Side-chain changes in a nanobody against a bacterial thioredoxin domain-containing protein

The starting design is a 119-residue nanobody (VHH) that sits against a bacterial thioredoxin domain-containing protein, using all three CDRs and a little framework. The structures and binding effects described here are computed, and would need experiments to confirm them.

Target sequence: MKVIKINSLWCPACLIMNNLLDKVKDKYALDIIDYDYDEDHEKIKIYNIGKILPVIIFLDNNNKEIKRIIGELKIKELTKILDNLERGF

Starting nanobody: QVKLQESGGGLVQPGGSLRLSCASSVPLSSFVQYGWYRQAPGKQRELVAGINGDGNTDYADSVKGRFTISRDDAKNTVFLQMNSLTTEDTAVYYCNALRFGPNDNDEYWGQGTQVTVSS

In silico complex, binder last:
């Protein structure tokens, strides 16, 4: 499953979500590309990223957005979303 | 091998229009997004317009309302319609595409096409 993850250096919620995603990425076969909110401004502008980070965007096999998570979650909330995305194909 | 080839540049008078094309050697769905960049003499390359897999678009403030990016998946081609051109739009225009790679470094560039706006 393809994932765009938008973070910044000064973002505690980003660190929390990075750790959660690392724990589950092998189980859900997540292929994650990381963008920095400030350094990668031109590449992320098209996704209309607001002021709340991190932003985690799930793509289908045709690179179309199917789900977006904004901010930090608990592990149970994250795994519920990932399970639904796998069932949705 | 992925190849991007721009065309449609040229010389045009102020207030005129041009349409740039970027032909892709692979299906457009292979990339997360396409962009048009430009570089004027002595300036840094800048993003002009972008389009993603959902067809959502974004524009630099300097071209908003005058330029339109679009894509034709059947022709494997991305377009930049440029209207109301001014001398400040004179630059080499580059097509850019981003693909998912294991290390997020799969970025592709065309050779560029010259646009010159001059009276």
């Amino acid at each position: 499953m393809k994932v765009i993850k938008i973070n910044s250096l000064w973002c505690p919620a980003c660190l929390i979500m990075n750790n959660l995603l690392d724990k589950v990425k092998d189980k859900y076969a997540l292929d994650i590309i990381d963008y920095d909110y400030d350094e990668d401004h031109e590449k992320i502008k098209i996704y209309n990223i607001g002021k709340i980070l991190p932003v985690i965007i799930f793509l289908d096999n045709n690179n179309k957005e199917i789900k977006r998570i904004i901010g930090e979650l608990k592990i149970k909330e994250l795994t519920k979303i990932l399970d639904n995305l796998e069932r949705g194909f | 091998q992925v190849k991007l080839q721009e065309s449609g540049g040229g010389l045009v008078q102020p207030g005129g229009s041009l349409r740039l094309s970027c032909a892709s050697s692979v299906p457009l769905s292979s990339f997360v997004q396409y962009g048009w960049y430009r570089q004027a003499p002595g300036k840094q390359r800048e993003l002009v317009a972008g389009i993603n897999g959902d067809g959502n678009t974004d524009y630099a403030d300097s071209v908003k309302g005058r330029f339109t990016i679009s894509r034709d998946d059947a022709k494997n081609t991305v377009f930049l319609q440029m209207n109301s051109l001014t001398t400040e739009d004179t630059a080499v225009y580059y097509c850019n595409a981003l693909r998912f790679g294991p290390n997020d470094n799969d970025e592709y560039w065309g050779q560029g096409t010259q646009v010159t706006v001059s009276s």

Numbering runs sequentially along each chain, with no antibody scheme. In CDR3, F100 lies across the target's strand residues K2, V3, D31, I33 and L59. Target K43, on a helix, meets binder L98, forms a salt bridge with binder E107 and accepts a backbone hydrogen bond from binder Q33. Nearby, framework L47 holds target E42, while N52, D58 and Y59 of CDR2 cover target K45 and I46. A target loop completes the site, with its N63 meeting binder S29 and V32, and its K64 and E65 meeting binder D54.

Each variant is built on and compared with the working design, meaning the best one so far. All changes are in the binder.

1. With F100W, the complex is likely about as tight as with the starting design. The tryptophan keeps phenylalanine's contacts with target K2, V3, D31 and I33, trades L59 for I4 and adds a hydrogen bond to D31. The gains and losses may simply cancel, and F100 stays.

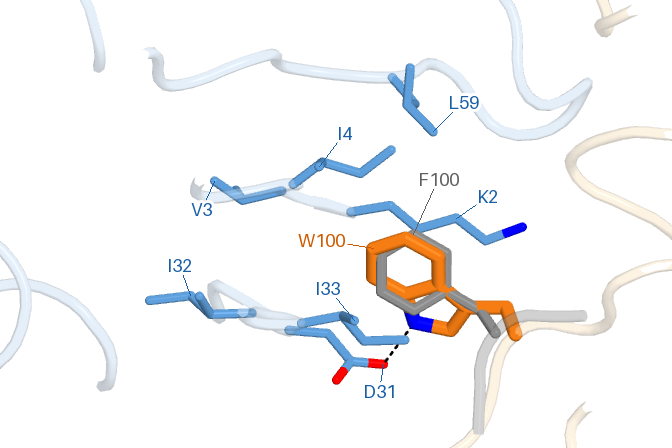
F100W beside target K2, I4, D31, I33 and L59, with the old side chain gray, the new one orange and target residues blue. Here and below, any dashes link polar atoms that lie close in one sampled model; the text counts only contacts that most of the models share.

2. G50V makes predicted binding much weaker. This CDR2 glycine only grazes target I46, and with valine the nanobody has no reliable placement on the target. A branched side chain may not fit where there was only a hydrogen, so the working design keeps G50.

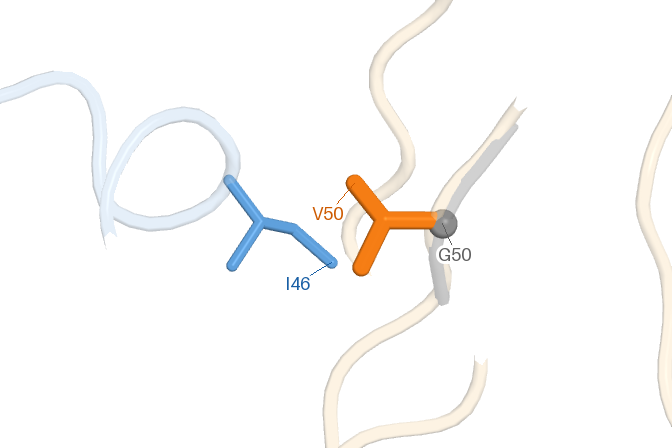
G50V laid onto the earlier design's pose, next to target I46.

3. The sequence containing D58A is predicted to bind more tightly. Alanine still rests against target K45 and I46, but gives up aspartate's salt bridge to K45. Elsewhere, binder S30 gains a backbone hydrogen bond to target N63, binder Q33 swaps its bond to the target K43 backbone for one to Y35 and contact with I46, and binder L98 leaves target K43. Perhaps the salt bridge does not repay the cost of stripping water from a carboxylate beside an isoleucine, though the rearrangement could also contribute. D58A is carried forward.

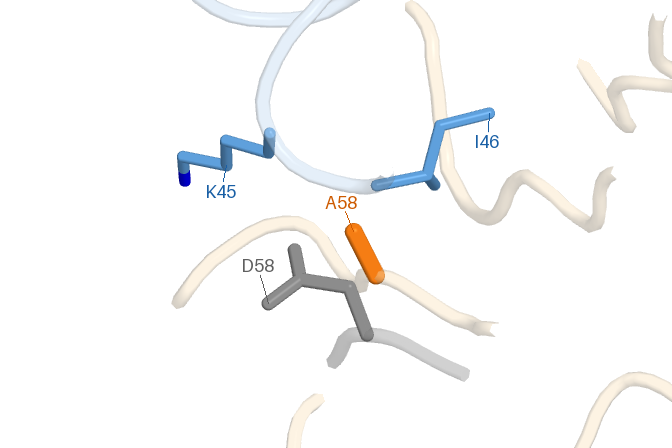
D58A with target K45 and I46.

4. The computed verdict on N56D is sharply reduced binding. Asparagine in this CDR2 position brushes target I46, whereas the aspartate variant yields no trustworthy pose. The two side chains are nearly the same size, which points to the new charge or the lost amide hydrogen-bond donor. N56 stays.

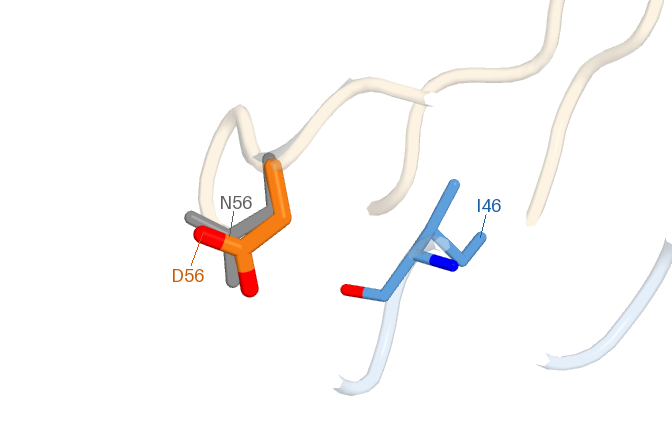
N56D superimposed on the earlier pose, near target I46.

5. The complex bearing D54R is likely far looser than that of the working design. D54 lies against target K64 and hydrogen-bonds to the backbone of E65, despite being close to that residue's negative charge. Arginine would remove the repulsion, yet no dependable complex emerges. The short aspartate's backbone bond may matter more, and arginine could be repelled by target K64. The change is dropped.

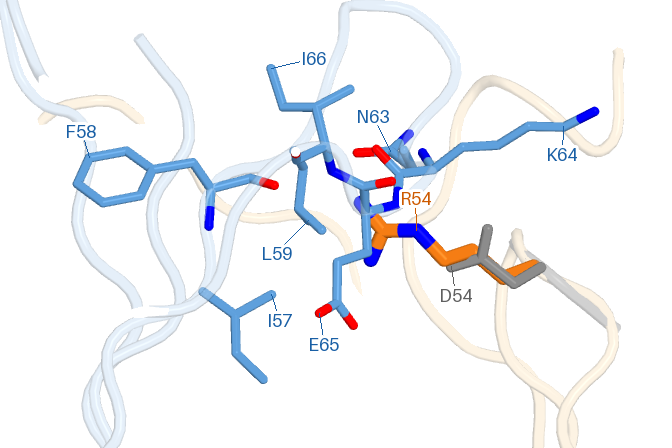
D54R laid onto the earlier pose, with target L59, N63, K64 and E65.

6. S29T makes essentially no difference to modelled binding. Both residues make a backbone hydrogen bond with target N63, an interaction that plausibly takes no notice of threonine's extra methyl group. The working design retains S29 in CDR1.

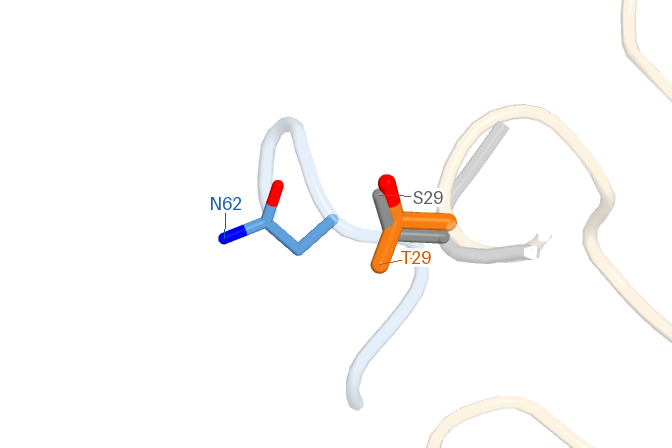
S29T beside target N62.

7. The sequence containing V32R is expected to bind far more loosely. In the working design this CDR1 valine touches target L59, and with arginine the binder cannot be placed with confidence. A long, charged side chain is probably a poor partner for that hydrophobic strand surface. Arginine is not kept.

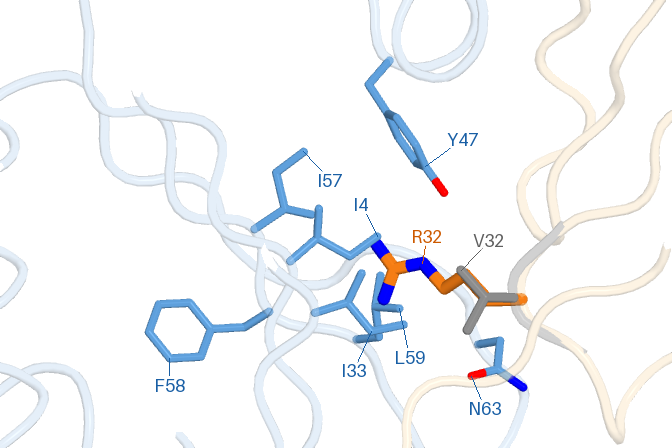
V32R overlaid on the earlier pose, among target I4, I33, Y47, L59 and N63.

8. For N105E, the predicted verdict is greatly reduced binding. The CDR3 asparagine sits against target I33, while the glutamate variant has no convincing pose. Glutamate adds both length and negative charge, and this result alone cannot separate their effects. The working design is unchanged.

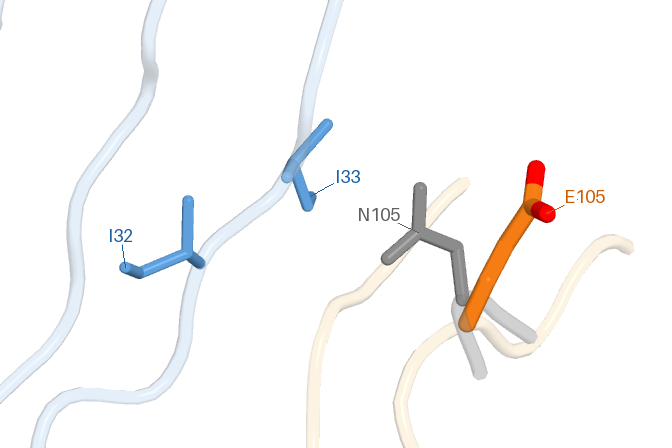
N105E laid onto the earlier pose, by target I32 and I33.

9. With G53L, the complex is likely much looser. The CDR2 glycine just reaches target loop residues N63 and K64, and leucine leaves the binding arrangement unresolved. Its bulk may crowd that loop or distort CDR2 beside binder D54, so leucine is set aside.

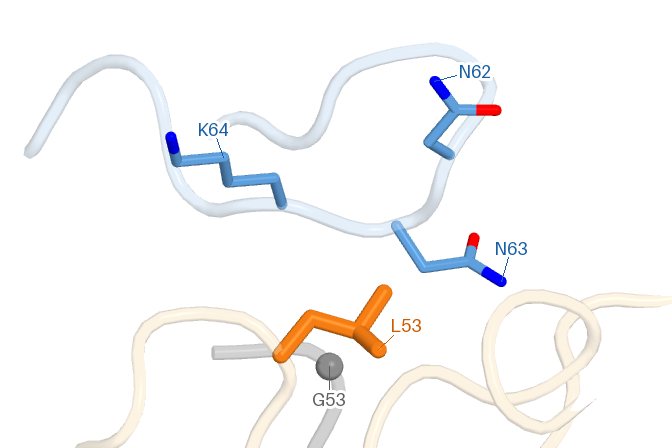
G53L with target N62, N63 and K64.

10. A58Q makes computed binding far weaker. Alanine fits against target K45 and I46, but glutamine gives no credible complex. Since alanine also outperforms aspartate, this spot seems to prefer a small nonpolar group to a longer polar one. A58 remains.

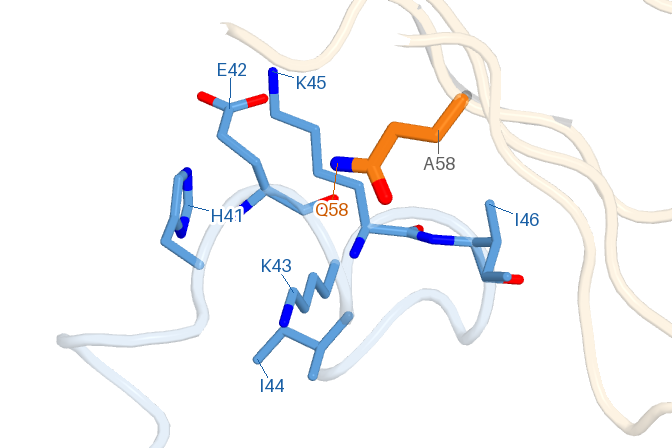
A58Q superimposed on the earlier pose, along target H41 to I46.

11. The sequence containing V32F is predicted to bind much more tightly. Where valine touches target L59, phenylalanine reaches I4, I33 and N63. Binder Q33 also regains its hydrogen bond to the target K43 backbone, while binder F100 loses contact with target I32. The ring probably fills hydrophobic space over the strands that valine is too short to occupy and arginine too polar to suit. V32F joins D58A in the working design.

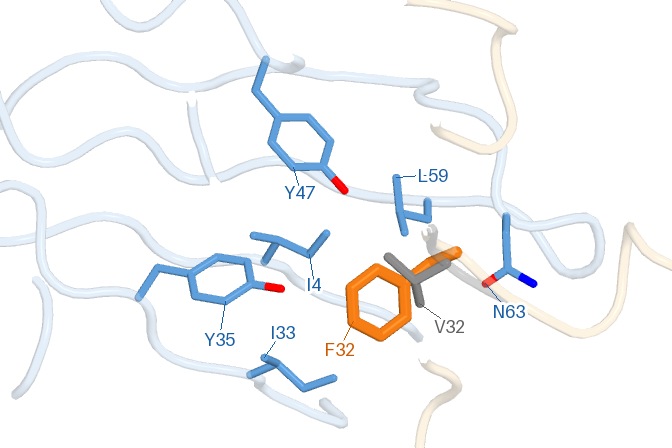
V32F among target I4, I33, Y35, Y47, L59 and N63.

12. The modelled verdict on N56W is a large loss of binding. Asparagine's light contact with target I46 gives way to a binder with no settled position. With both aspartate and tryptophan faring badly, the small neutral amide may help shape CDR2, although the target contacts do not explain its importance. N56 is kept.

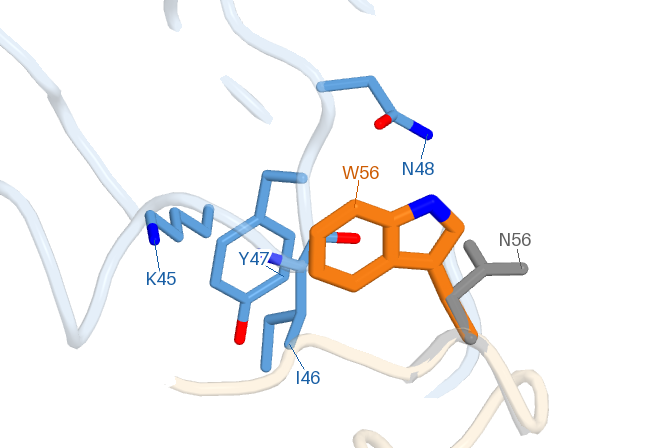
N56W laid onto the earlier pose, near target K45, I46, Y47 and N48.

13. The complex bearing S30G is likely about as tight as the working design's. The backbone hydrogen bond to target N63 survives removal of the serine side chain, suggesting that this stretch of CDR1 contributes mostly through its main chain. S30 stays.

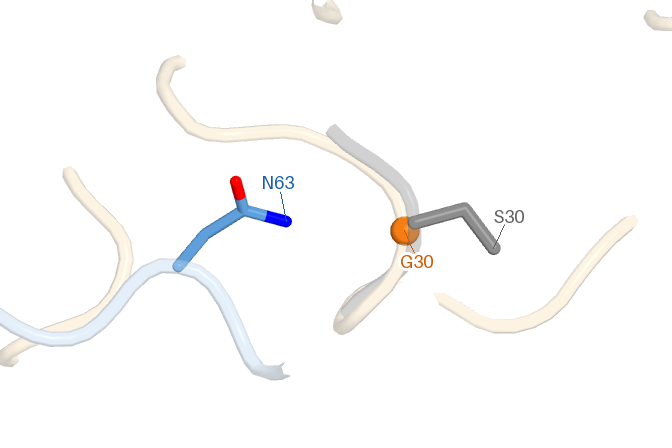
S30G next to target N63.

14. G53D makes predicted binding much weaker. Glycine skims target N63 and K64, and although aspartate could in principle pair with the lysine, no reliable pose results. Taken with leucine, this suggests limited room or a backbone shape that larger residues disturb, whatever their polarity. G53 is retained.

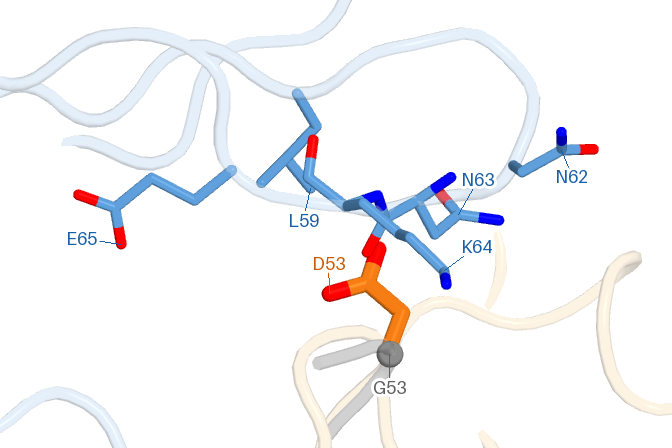
G53D overlaid on the earlier pose, with target L59 and N62 to E65.

15. The sequence containing F31D is expected to bind far more loosely. F31 makes only glancing contact with target N63, yet the aspartate variant cannot be positioned with any certainty. So slight a contact does not account for the loss. The ring may instead support CDR1 from within, and it stays in the working design.

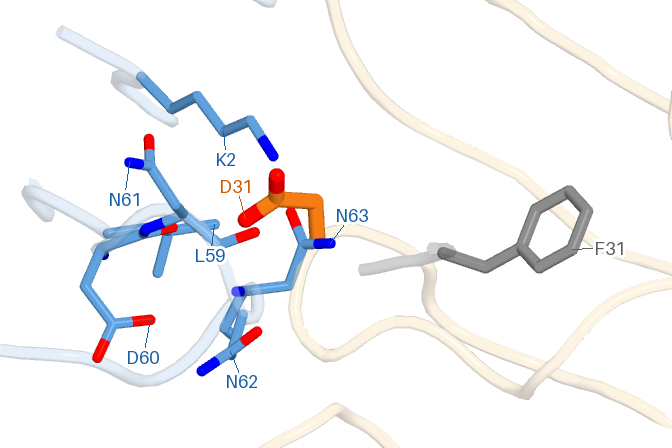
F31D laid onto the earlier pose, near target K2 and L59 to N63.

16. For T57W, the computed verdict is strongly reduced binding. Threonine in this CDR2 position lightly touches target I46, while tryptophan finds no consistent target partner. The nanobody shifts, and binder N105 loses its contact with target I33. The large ring appears to unseat the binder without adding packing of its own, so T57 remains.

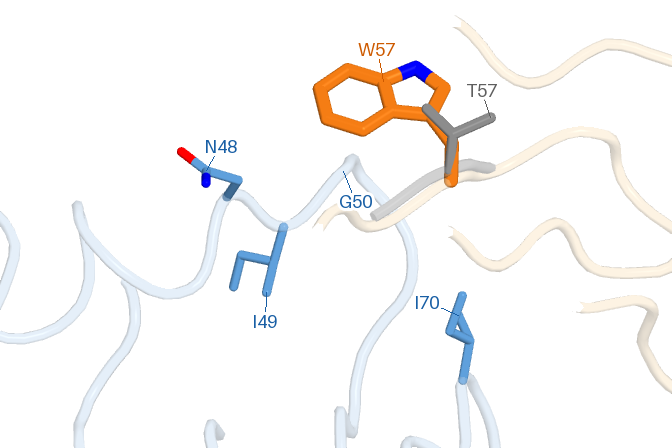
T57W with the old binder laid onto the new pose, near target N48, I49, G50 and I70.

17. With N105D, the complex is likely tighter. Asparagine rests on target I33, whereas aspartate lies against Y35, hydrogen-bonds to it and forms a salt bridge with target K43. Glutamate carries the same charge but fares badly, so the shorter reach may be what places the carboxylate well. That comparison is imperfect, because the glutamate variant lacks V32F. N105D is carried forward.

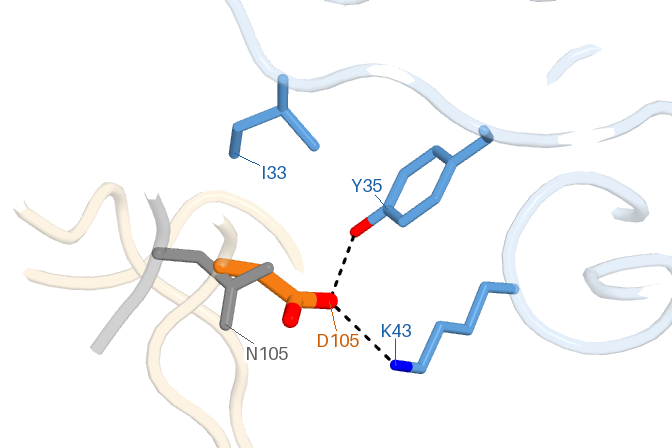
N105D with target I33, Y35 and K43.

18. F32Y makes modelled binding far weaker. In the working design F32 contacts target I4, I33, L59 and N63. Tyrosine keeps all of these and adds a hydrogen bond to target Y35, but binder D105 no longer packs against Y35. The hydroxyl may be costly to bury or may disturb that neighbouring interaction, so an extra hydrogen bond need not be a gain. F32 stays.

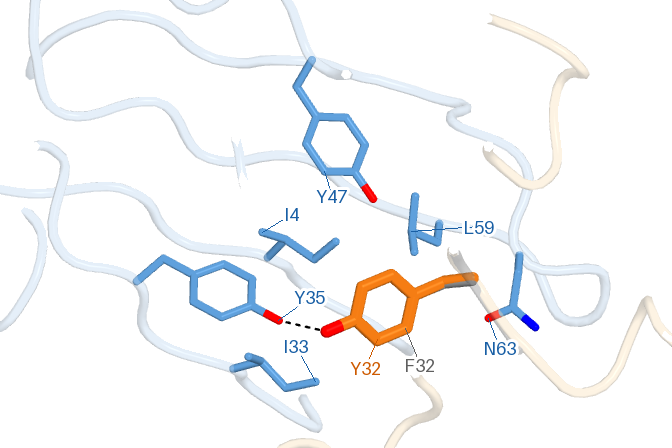
F32Y among target I4, I33, Y35, Y47, L59 and N63.

19. The sequence containing G53A is predicted to bind about as tightly as the working design. Alanine settles against target N63, where glycine only brushes N63 and K64. There seems to be room for a methyl group, though not for leucine or aspartate. With no clear benefit, G53 is kept.

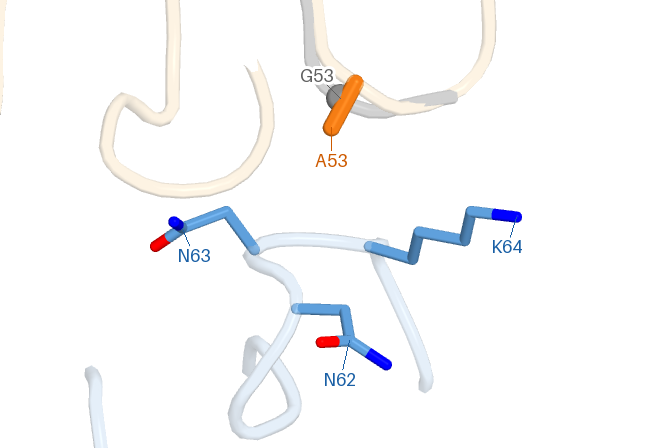
G53A beside target N62, N63 and K64.

The best design overall is V32F+D58A+N105D. It is predicted to bind far better than the starting nanobody, and its interface is modelled with confidence.

Final sequence: QVKLQESGGGLVQPGGSLRLSCASSVPLSSFFQYGWYRQAPGKQRELVAGINGDGNTAYADSVKGRFTISRDDAKNTVFLQMNSLTTEDTAVYYCNALRFGPNDDDEYWGQGTQVTVSS

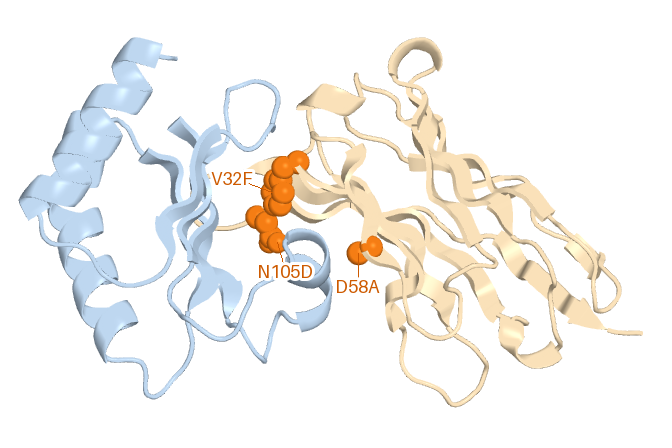
The whole final complex, with the target pale blue, the binder pale orange and the side chains of V32F+D58A+N105D as orange spheres.

So what does this target want? Over its strands, the predictions favor aromatic side chains. Phenylalanine at binder position 32 covers target I4, I33 and L59 and brings the largest gain, while arginine and even tyrosine do badly there. Position 100 covers the adjoining surface about equally well with phenylalanine or tryptophan.

Around the target's helical residues, the predictions favor a short acid at binder position 105, linking target K43 and Y35, and alanine at position 58 against target K45 and I46. Binder Q33, L98 and E107 also engage target K43, with binder L47 on target E42 and binder N52 on target I46, though these positions are untested. At the target loop, binder D54 is preferred to arginine despite the nearby like charge, while positions 29 and 30 bond through the backbone and tolerate the small changes tried.

The predictions argue against added bulk in CDR2, where G50, N56, T57 and A58 are best left alone and position 53 suits glycine or alanine. They also disfavor aspartate at binder positions 31, 53 and 56, and glutamate at 105 in the background tried. Several of these residues hardly meet the target, so a light contact is no sign that a position is free to change.